The target is a bacterial dinitrogenase iron-molybdenum cofactor biosynthesis domain-containing protein: MPMRVAIPDWDGHVSPVLDNANRCLLIEIEDGSVIGRETVVLAEGSPSSRALQLVKLRVDVLICCTITHALEAAIASHGVRVIRHICGSVKEVIDAFTVGGMIPQGFIMPGCLRRHREWEPPPE

The starting design is an 87-residue minibinder: NSIFDTLTKDQLEDMEDLLHAMNYLENIPKPTQSTIDQMEIVKKALKNFIKSLNKGQSDVKKEMKLEVKRVQKTIDEKKKELKLLQQ

Structure prediction before any mutation:
């Protein structure tokens, strides 16, 4: 099954704030290759509503810059992997993630390195 | 001793992330209209953060309201910069 990756974007860059972003790029990755991409509109709404939009798009991984803890928790509660504090060129971020499944620390927004972490669900 | 000590860890991180996002946008050379649009988005997020603060966090509210004013001034300055680049 292809992995579906969402990246809120603006002018070829990762959007600074996900909570109010009105669009994202949706990428399909299979066997280390991008096999599909499309731009989708994100409607305004509560954290729960926005999280459900990503779930309905079958997003597996969200790559974003800033995201409030409330929205991050709502998205992660549906099993979506959230990678936050990523900034810079969407093309470069996609290339790095597609190859390694990880995003190098050089893409972390300055000042956020020590707080950078990937959301994980609570242990069962 | 800091007024920010009244914030929860999540509130402090949300605030710091928004401030870093604005700083990132401010340092983009040659702003475009889309740069300015993103600054407006950060301003709205800052206003929402202020609304989420509790009664006992009023000093932080005051400081963040000043930050919103600073952000608006920066937006106005970048709009002038954009007009000059388009001439």
């Amino acid at each position: 099954m292809p992995m579906r990756v969402a990246i809120p974007d603006w002018d070829g860059h990762v959007s600074p704030v996900l909570d109010n972003a009105n669009r994202c790029l949706l990428i399909e990755i299979e066997d280390g290759s991008v096999i599909g991409r499309e731009t989708v509109v994100l409607a305004e709404g509560s954290p729960s509503s926005r999280a459900l939009q990503l779930v309905k798009l079958r997003v597996d991984v969200l790559i974003c810059c800033t995201i409030t803890h409330a929205l991050e928790a709502a998205i992660a509660s549906h099993g979506v992997r959230v990678i936050r504090h990523i900034c810079g060129s969407v093309k470069e971020v996609i290339d790095a993630f597609t190859v390694g499944g990880m995003i190098p620390q050089g893409f972390i927004m300055p000042g956020c390195l020590r707080r950078h972490r990937e959301w994980e669900p609570p242990p069962e | 001793n800091s007024i920010f000590d009244t914030l929860t860890k999540d509130q402090l991180e949300d605030m710091e992330d928004l401030l870093h996002a604005m700083n990132y946008l401010e340092n983009i050379p040659k702003p475009t209209q889309s740069t300015i649009d993103q600054m407006e988005i950060v301003k709205k997020a800052l206003k929402n953060f202020i609304k989420s603060l509790n009664k006992g966090q009023s000093d932080v509210k005051k400081e963040m309201k000043l930050e919103v004013k600073r952000v608006q001034k920066t937006i106005d300055e970048k709009k002038k910069e954009l007009k000059l680049l388009q001439q």

The site consists mostly of target loops, including W10, D11, P16, V17, N20, T66 to T68, R84, H85, C87 and M109, along with the helical residues H69 and R115. The binder faces it with its second and third helices. All structures and outcomes here are computed rather than measured, so they may be mistaken. Each step edits the baseline, the best design so far, and is judged against it. Edits always name binder residues, and the residues they touch are the target's.

Problem 1. In helix 2, binder E16 forms a salt bridge with target R115. How does E16N change binding?

Solution. It erodes predicted binding. The neutral asparagine makes no steady contact, and binder E13 and D17 also lose touch with R115, which may contribute to the decline. The baseline stays.

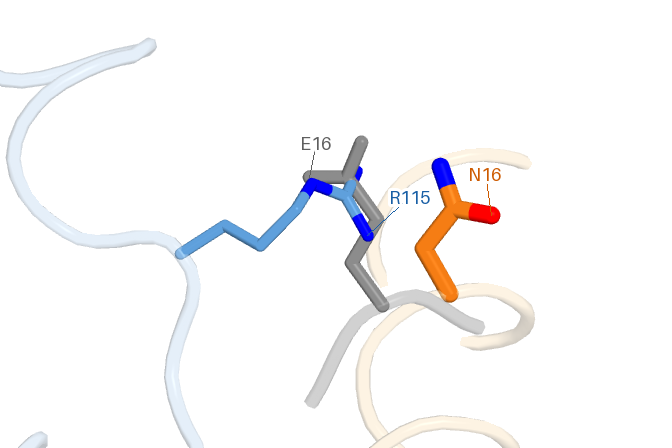
E16N beside target R115, with the old side chain gray, the new one orange and target residues blue. The close-ups each come from a single predicted structure, whose polar contacts are dashed; some don't hold up in repeat predictions, and the text doesn't count them.

Problem 2. Binder D10, in helix 2, rests against target H69. Does D10E make the binder less sticky?

Solution. No, it is predicted to be about equally sticky. Glutamate keeps the charge and the contact, so the extra length seems unimportant. The edit is not kept.

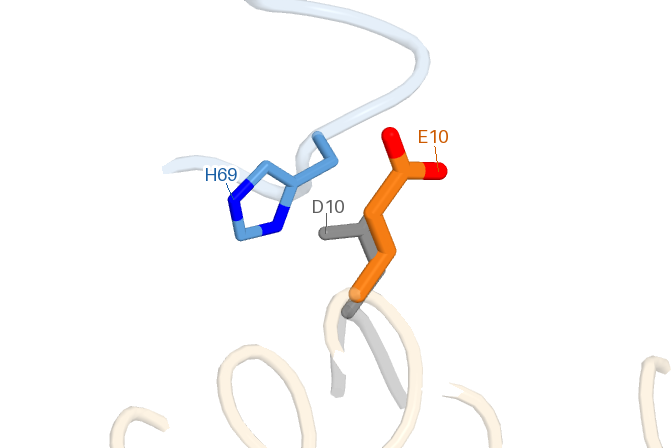
D10E beside target H69.

Problem 3. Binder D14, in helix 2, lies against target T68 and hydrogen-bonds to H69, including its backbone. Binder S34, in helix 3, touches W10 and hydrogen-bonds to D11. Is D14H with S34L likely to be harmful?

Solution. Yes, the prediction is weaker binding, and both are dropped. The variant cannot be placed reliably on the target. Each edit replaces a small hydrogen-bonding group with something bulkier, so either could be responsible.

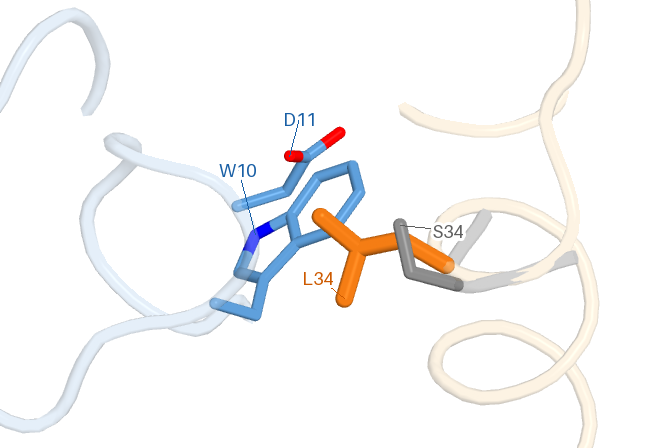
S34L near target W10 and D11, with the variant laid onto the earlier design's pose.

Problem 4. Binder H20, in helix 2, presses against target M109 and G111. Does H20A improve on the baseline?

Solution. Yes, modelled binding improves, and H20A is carried forward. Alanine only grazes M109, P110 and C112, but neighboring binder A21 now reaches M109. Removing the ring probably lets the helix settle closer to this loop.

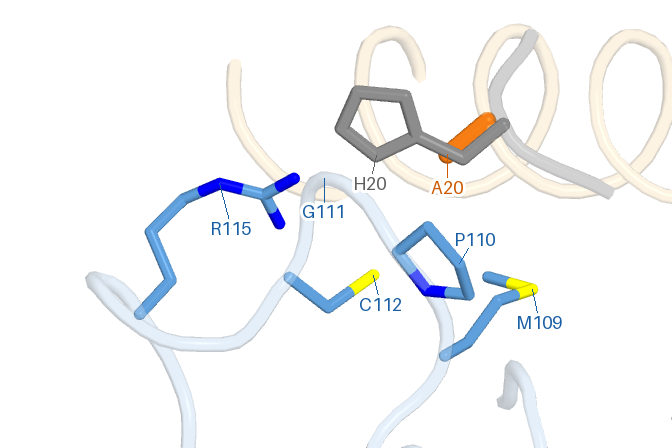
H20A with target M109, P110, G111, C112 and R115.

Problem 5. Binder E13, in helix 2, hydrogen-bonds to target H69 and forms a salt bridge with R84. Is E13H harmful or helpful?

Solution. Harmful, by the prediction, so E13 stays. Histidine merely brushes R84 and R115, while binder D17 loses packing against H85 and A21 against M109. The ring may lack the reach of a long, flexible side chain.

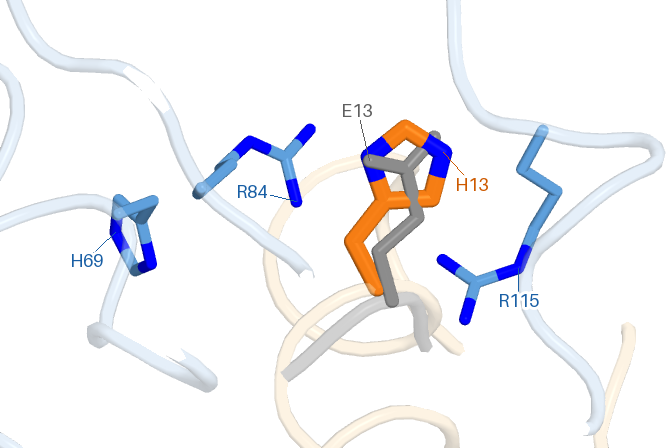
E13H with target H69, R84 and R115.

Problem 6. Binder Q38, in helix 3, sits against target W10 and P16. Would Q38Y hurt binding?

Solution. Yes, it is predicted to hurt a great deal, and it is discarded. Tyrosine touches the same residues, but binder L18 loses target V17 and binder K44 loses its salt bridge to target E44. The rigid ring may wedge the surfaces apart.

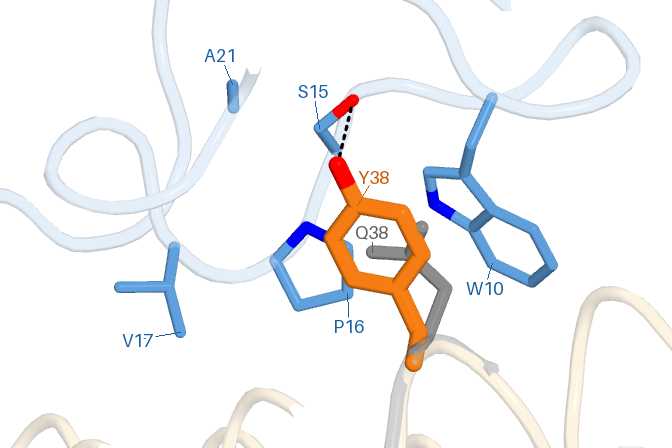
Q38Y with target W10, S15, P16, V17 and A21.

Problem 7. Binder D14 still holds target T68 and H69, while binder V42, in helix 3, scarcely meets V17. What does D14N with V42F do to binding?

Solution. It erodes predicted binding severely, and neither edit is kept. Asparagine loses the hydrogen bonds to H69 and only skims I67 and T68, while phenylalanine still scarcely meets V17. The lost bonds are a plausible cause, though the added bulk cannot be excluded.

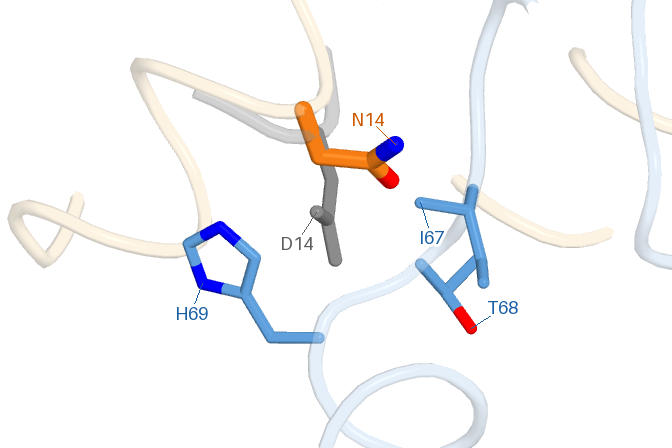
D14N with target I67, T68 and H69.

Problem 8. Binder T6, in helix 1, has no steady target contact, and binder N48, in helix 3, just grazes N20. With T6V and N48S, is the binder less sticky?

Solution. No, its computed stickiness is about the same. Neither new residue makes a lasting contact, as suits positions outside the core of the interface. The baseline stands.

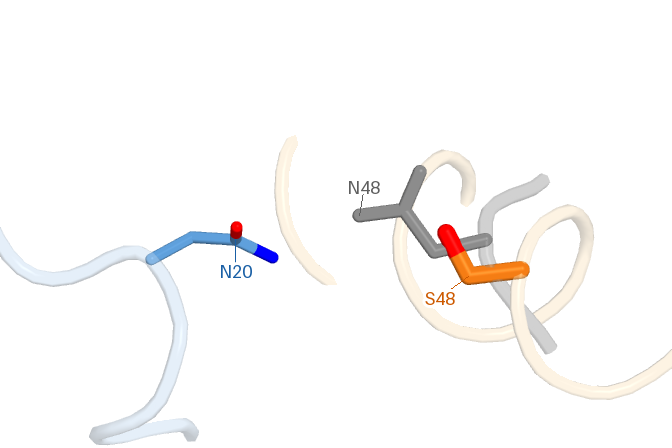
N48S near target N20.

Problem 9. Binder E16 forms a salt bridge with target R115, and binder K44, in helix 3, forms one with target E44. Is E16A with K44E likely to be harmful?

Solution. No, the pair is predicted to be beneficial, and both join the baseline. Both bridges vanish, leaving only faint contacts with R115 and N20, respectively. Binder Y24 gains P110, D37 gains W10 and I41 gains V17, although L18, I28 and S34 lose contacts. A shift in seating may outweigh the bridges, but neither edit can be credited alone. Given step 1, either alanine suits this helix better than asparagine or K44E supplies the gain.

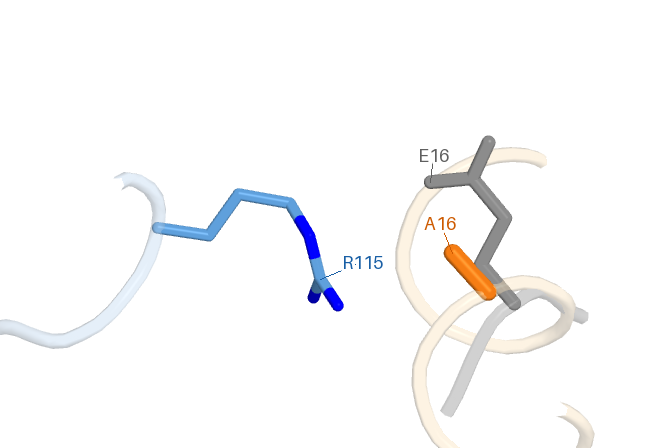
E16A beside target R115.

Problem 10. Binder A21, in helix 2, nestles against target M109. Does A21R bind better than the baseline?

Solution. No, predicted binding declines sharply, and alanine stays. No trustworthy bound arrangement emerges. A long, charged side chain probably cannot fit where the helix lies so close to the target.

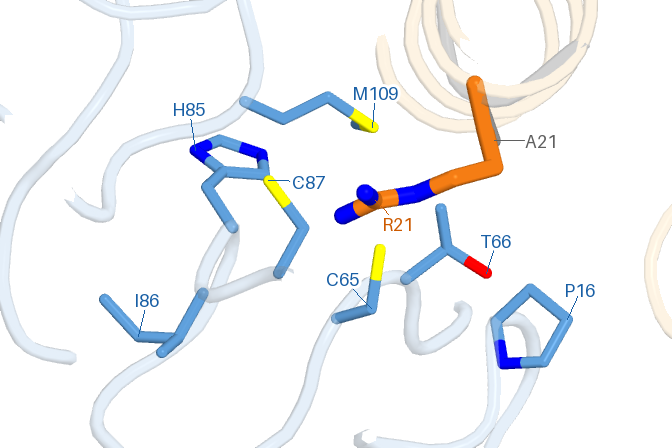
A21R among target P16, C65, T66, H85, C87 and M109, with the variant laid onto the earlier design's pose.

Problem 11. Binder S34 now simply rests against target D11. Is S34H harmful or helpful?

Solution. Harmful, according to the model, so it is dropped. Histidine leaves D11 for target W10 and H13. A small side chain may fit this loop better, which is compatible with step 3, although S34L had company there.

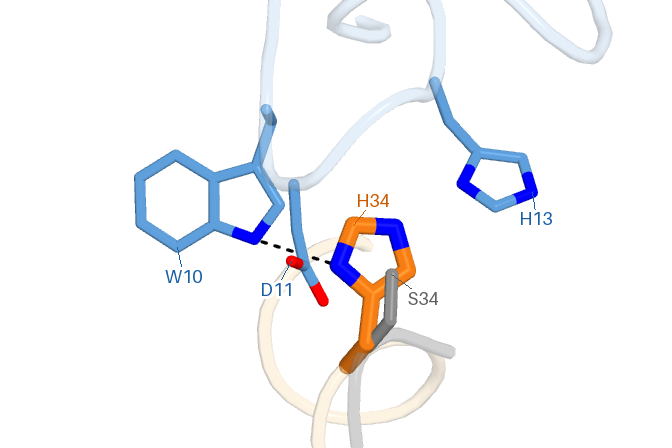
S34H with target W10, D11 and H13.

Problem 12. Binder I41, in helix 3, lies on target P16 and V17. Would I41M hurt binding?

Solution. No, it should help, by the prediction, and it enters the baseline. Methionine spans W10 and P16, and a backbone hydrogen bond links it to N20. Binder D37 gains a hydrogen bond to W10, though it also nears the like-charged D11. An unbranched, flexible side chain probably follows this hydrophobic surface better.

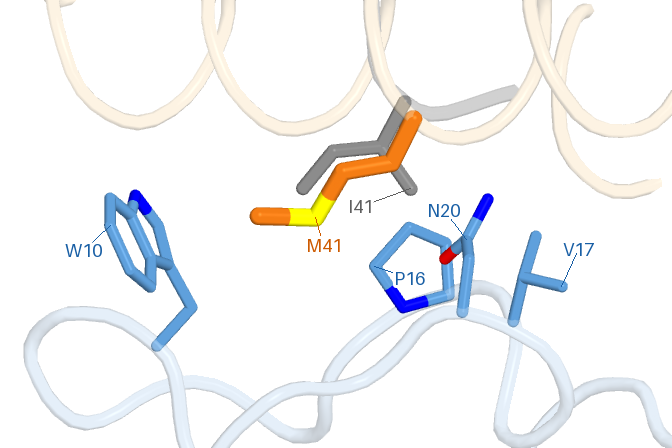
I41M with target W10, P16, V17 and N20.

Problem 13. Binder Y24, in helix 2, leans on target C87. How does Y24I change binding?

Solution. Computed binding falls steeply, so tyrosine is retained. Isoleucine touches C87, M109 and P110, but binder A20 and A21 lose M109, and D17 loses its bridge to R115. The branched side chain may unseat the helix, costing more than its own contacts repay.

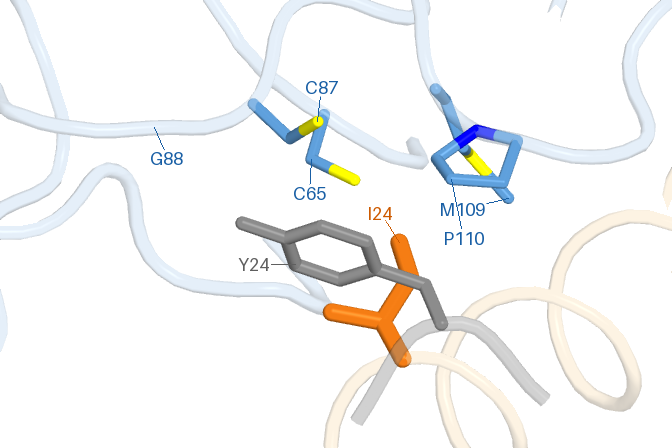
Y24I with target C65, C87, G88, M109 and P110.

Problem 14. Binder L18, in helix 2, only brushes target V17 and T66. Binder D37, in helix 3, hydrogen-bonds to W10 and lies near D11. Do L18Y and D37N make the binder less sticky?

Solution. Yes, it is expected to be less sticky, and both are set aside. Tyrosine meets V17 and T66 more fully. Asparagine removes the like-charge pairing with D11 and still touches W10, but loses the hydrogen bond. That loss or crowding by tyrosine could explain the result.

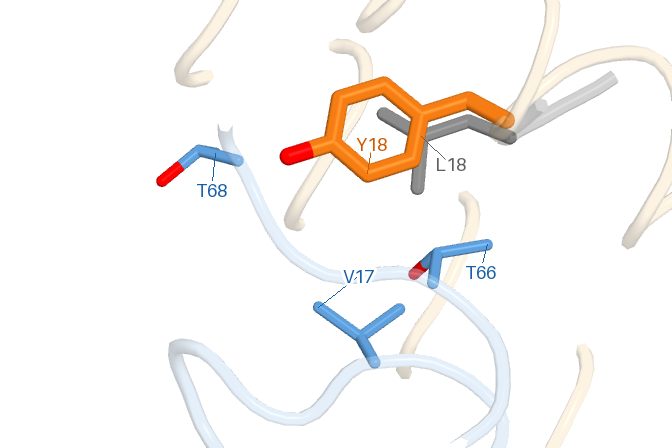
L18Y with target V17, T66 and T68.

Problem 15. In the present baseline, binder E13 makes only a glancing contact with target R115. Is E13R likely to be harmful?

Solution. No, it is predicted to be neutral, and it is not adopted. Arginine reaches H69, hydrogen-bonds to the I67 backbone and forms a salt bridge with E72. However, it sits against the positive R84, and binder D17 loses its bridge to R115. The gains and costs seem to cancel.

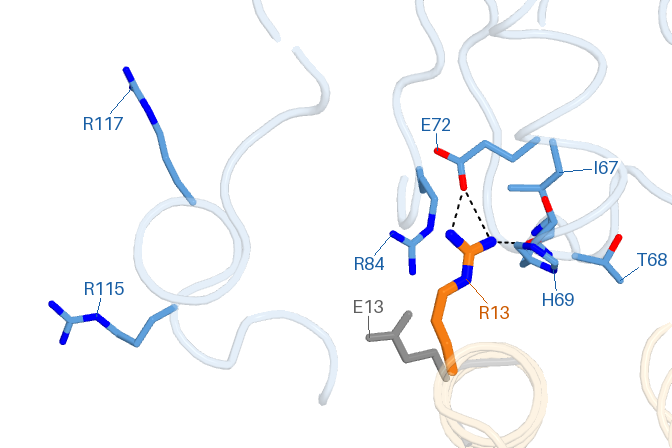
E13R with target I67, T68, H69, E72, R84, R115 and R117.

Problem 16. Binder A21 still touches target M109. Does A21V improve on the baseline?

Solution. No, modelled binding is on a par, so alanine remains. Valine keeps M109 and adds P16, C65 and T66. The space apparently accepts a small hydrophobic group where it rejects arginine, but the contacts do not explain why nothing is gained.

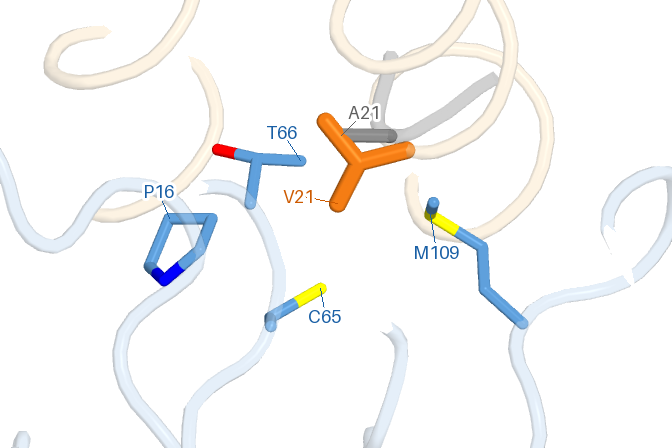
A21V with target P16, C65, T66 and M109.

Problem 17. Binder D17, in helix 2, touches target T66, hydrogen-bonds to H85 and forms a salt bridge with R115. Is D17L harmful or helpful?

Solution. Harmful, the prediction says, and it is not kept. Leucine still lies against T66 and H85 but can make neither polar interaction. Extra packing by binder L18 and Y24 apparently fails to compensate.

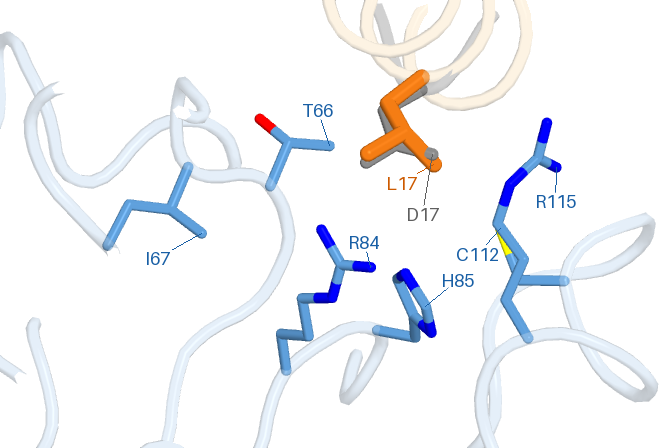
D17L with target T66, I67, R84, H85, C112 and R115.

The best design is the baseline from step 12, carrying E16A, H20A, I41M and K44E. It is predicted to bind far better than the start, with a confidently modelled interface: NSIFDTLTKDQLEDMADLLAAMNYLENIPKPTQSTIDQMEMVKEALKNFIKSLNKGQSDVKKEMKLEVKRVQKTIDEKKKELKLLQQ

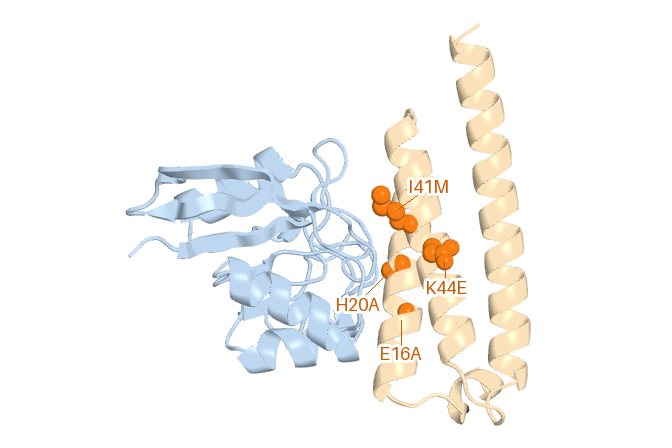
The final complex, with the target pale blue, the binder pale orange and side chains that differ from the start as orange spheres.

On helix 2, the predictions favor aspartate at binder position 17, facing target H85 and R115, and probably at 14, facing T68 and H69, although D14 is changed only in pairs. Position 10 accepts either acid against H69. Near M109, they favor alanine at 20 and alanine or valine at 21, followed by tyrosine at 24 against C87.

On helix 3, they favor covering target W10 and P16 with a flexible methionine at 41, alongside glutamine at 38, a small serine at 34 and possibly the hydrogen-bonding aspartate at 37. The starting salt bridges from positions 16 and 44 appear dispensable when replaced together by A16 and E44.

The predictions argue against arginine at 21, histidine at 13 or 34, tyrosine at 38, isoleucine at 24, leucine at 17 and asparagine at 16. Overall, this target seems to want a few well-placed acids and side chains that let both helices lie close, since extra contacts from one residue can come at its neighbors' expense.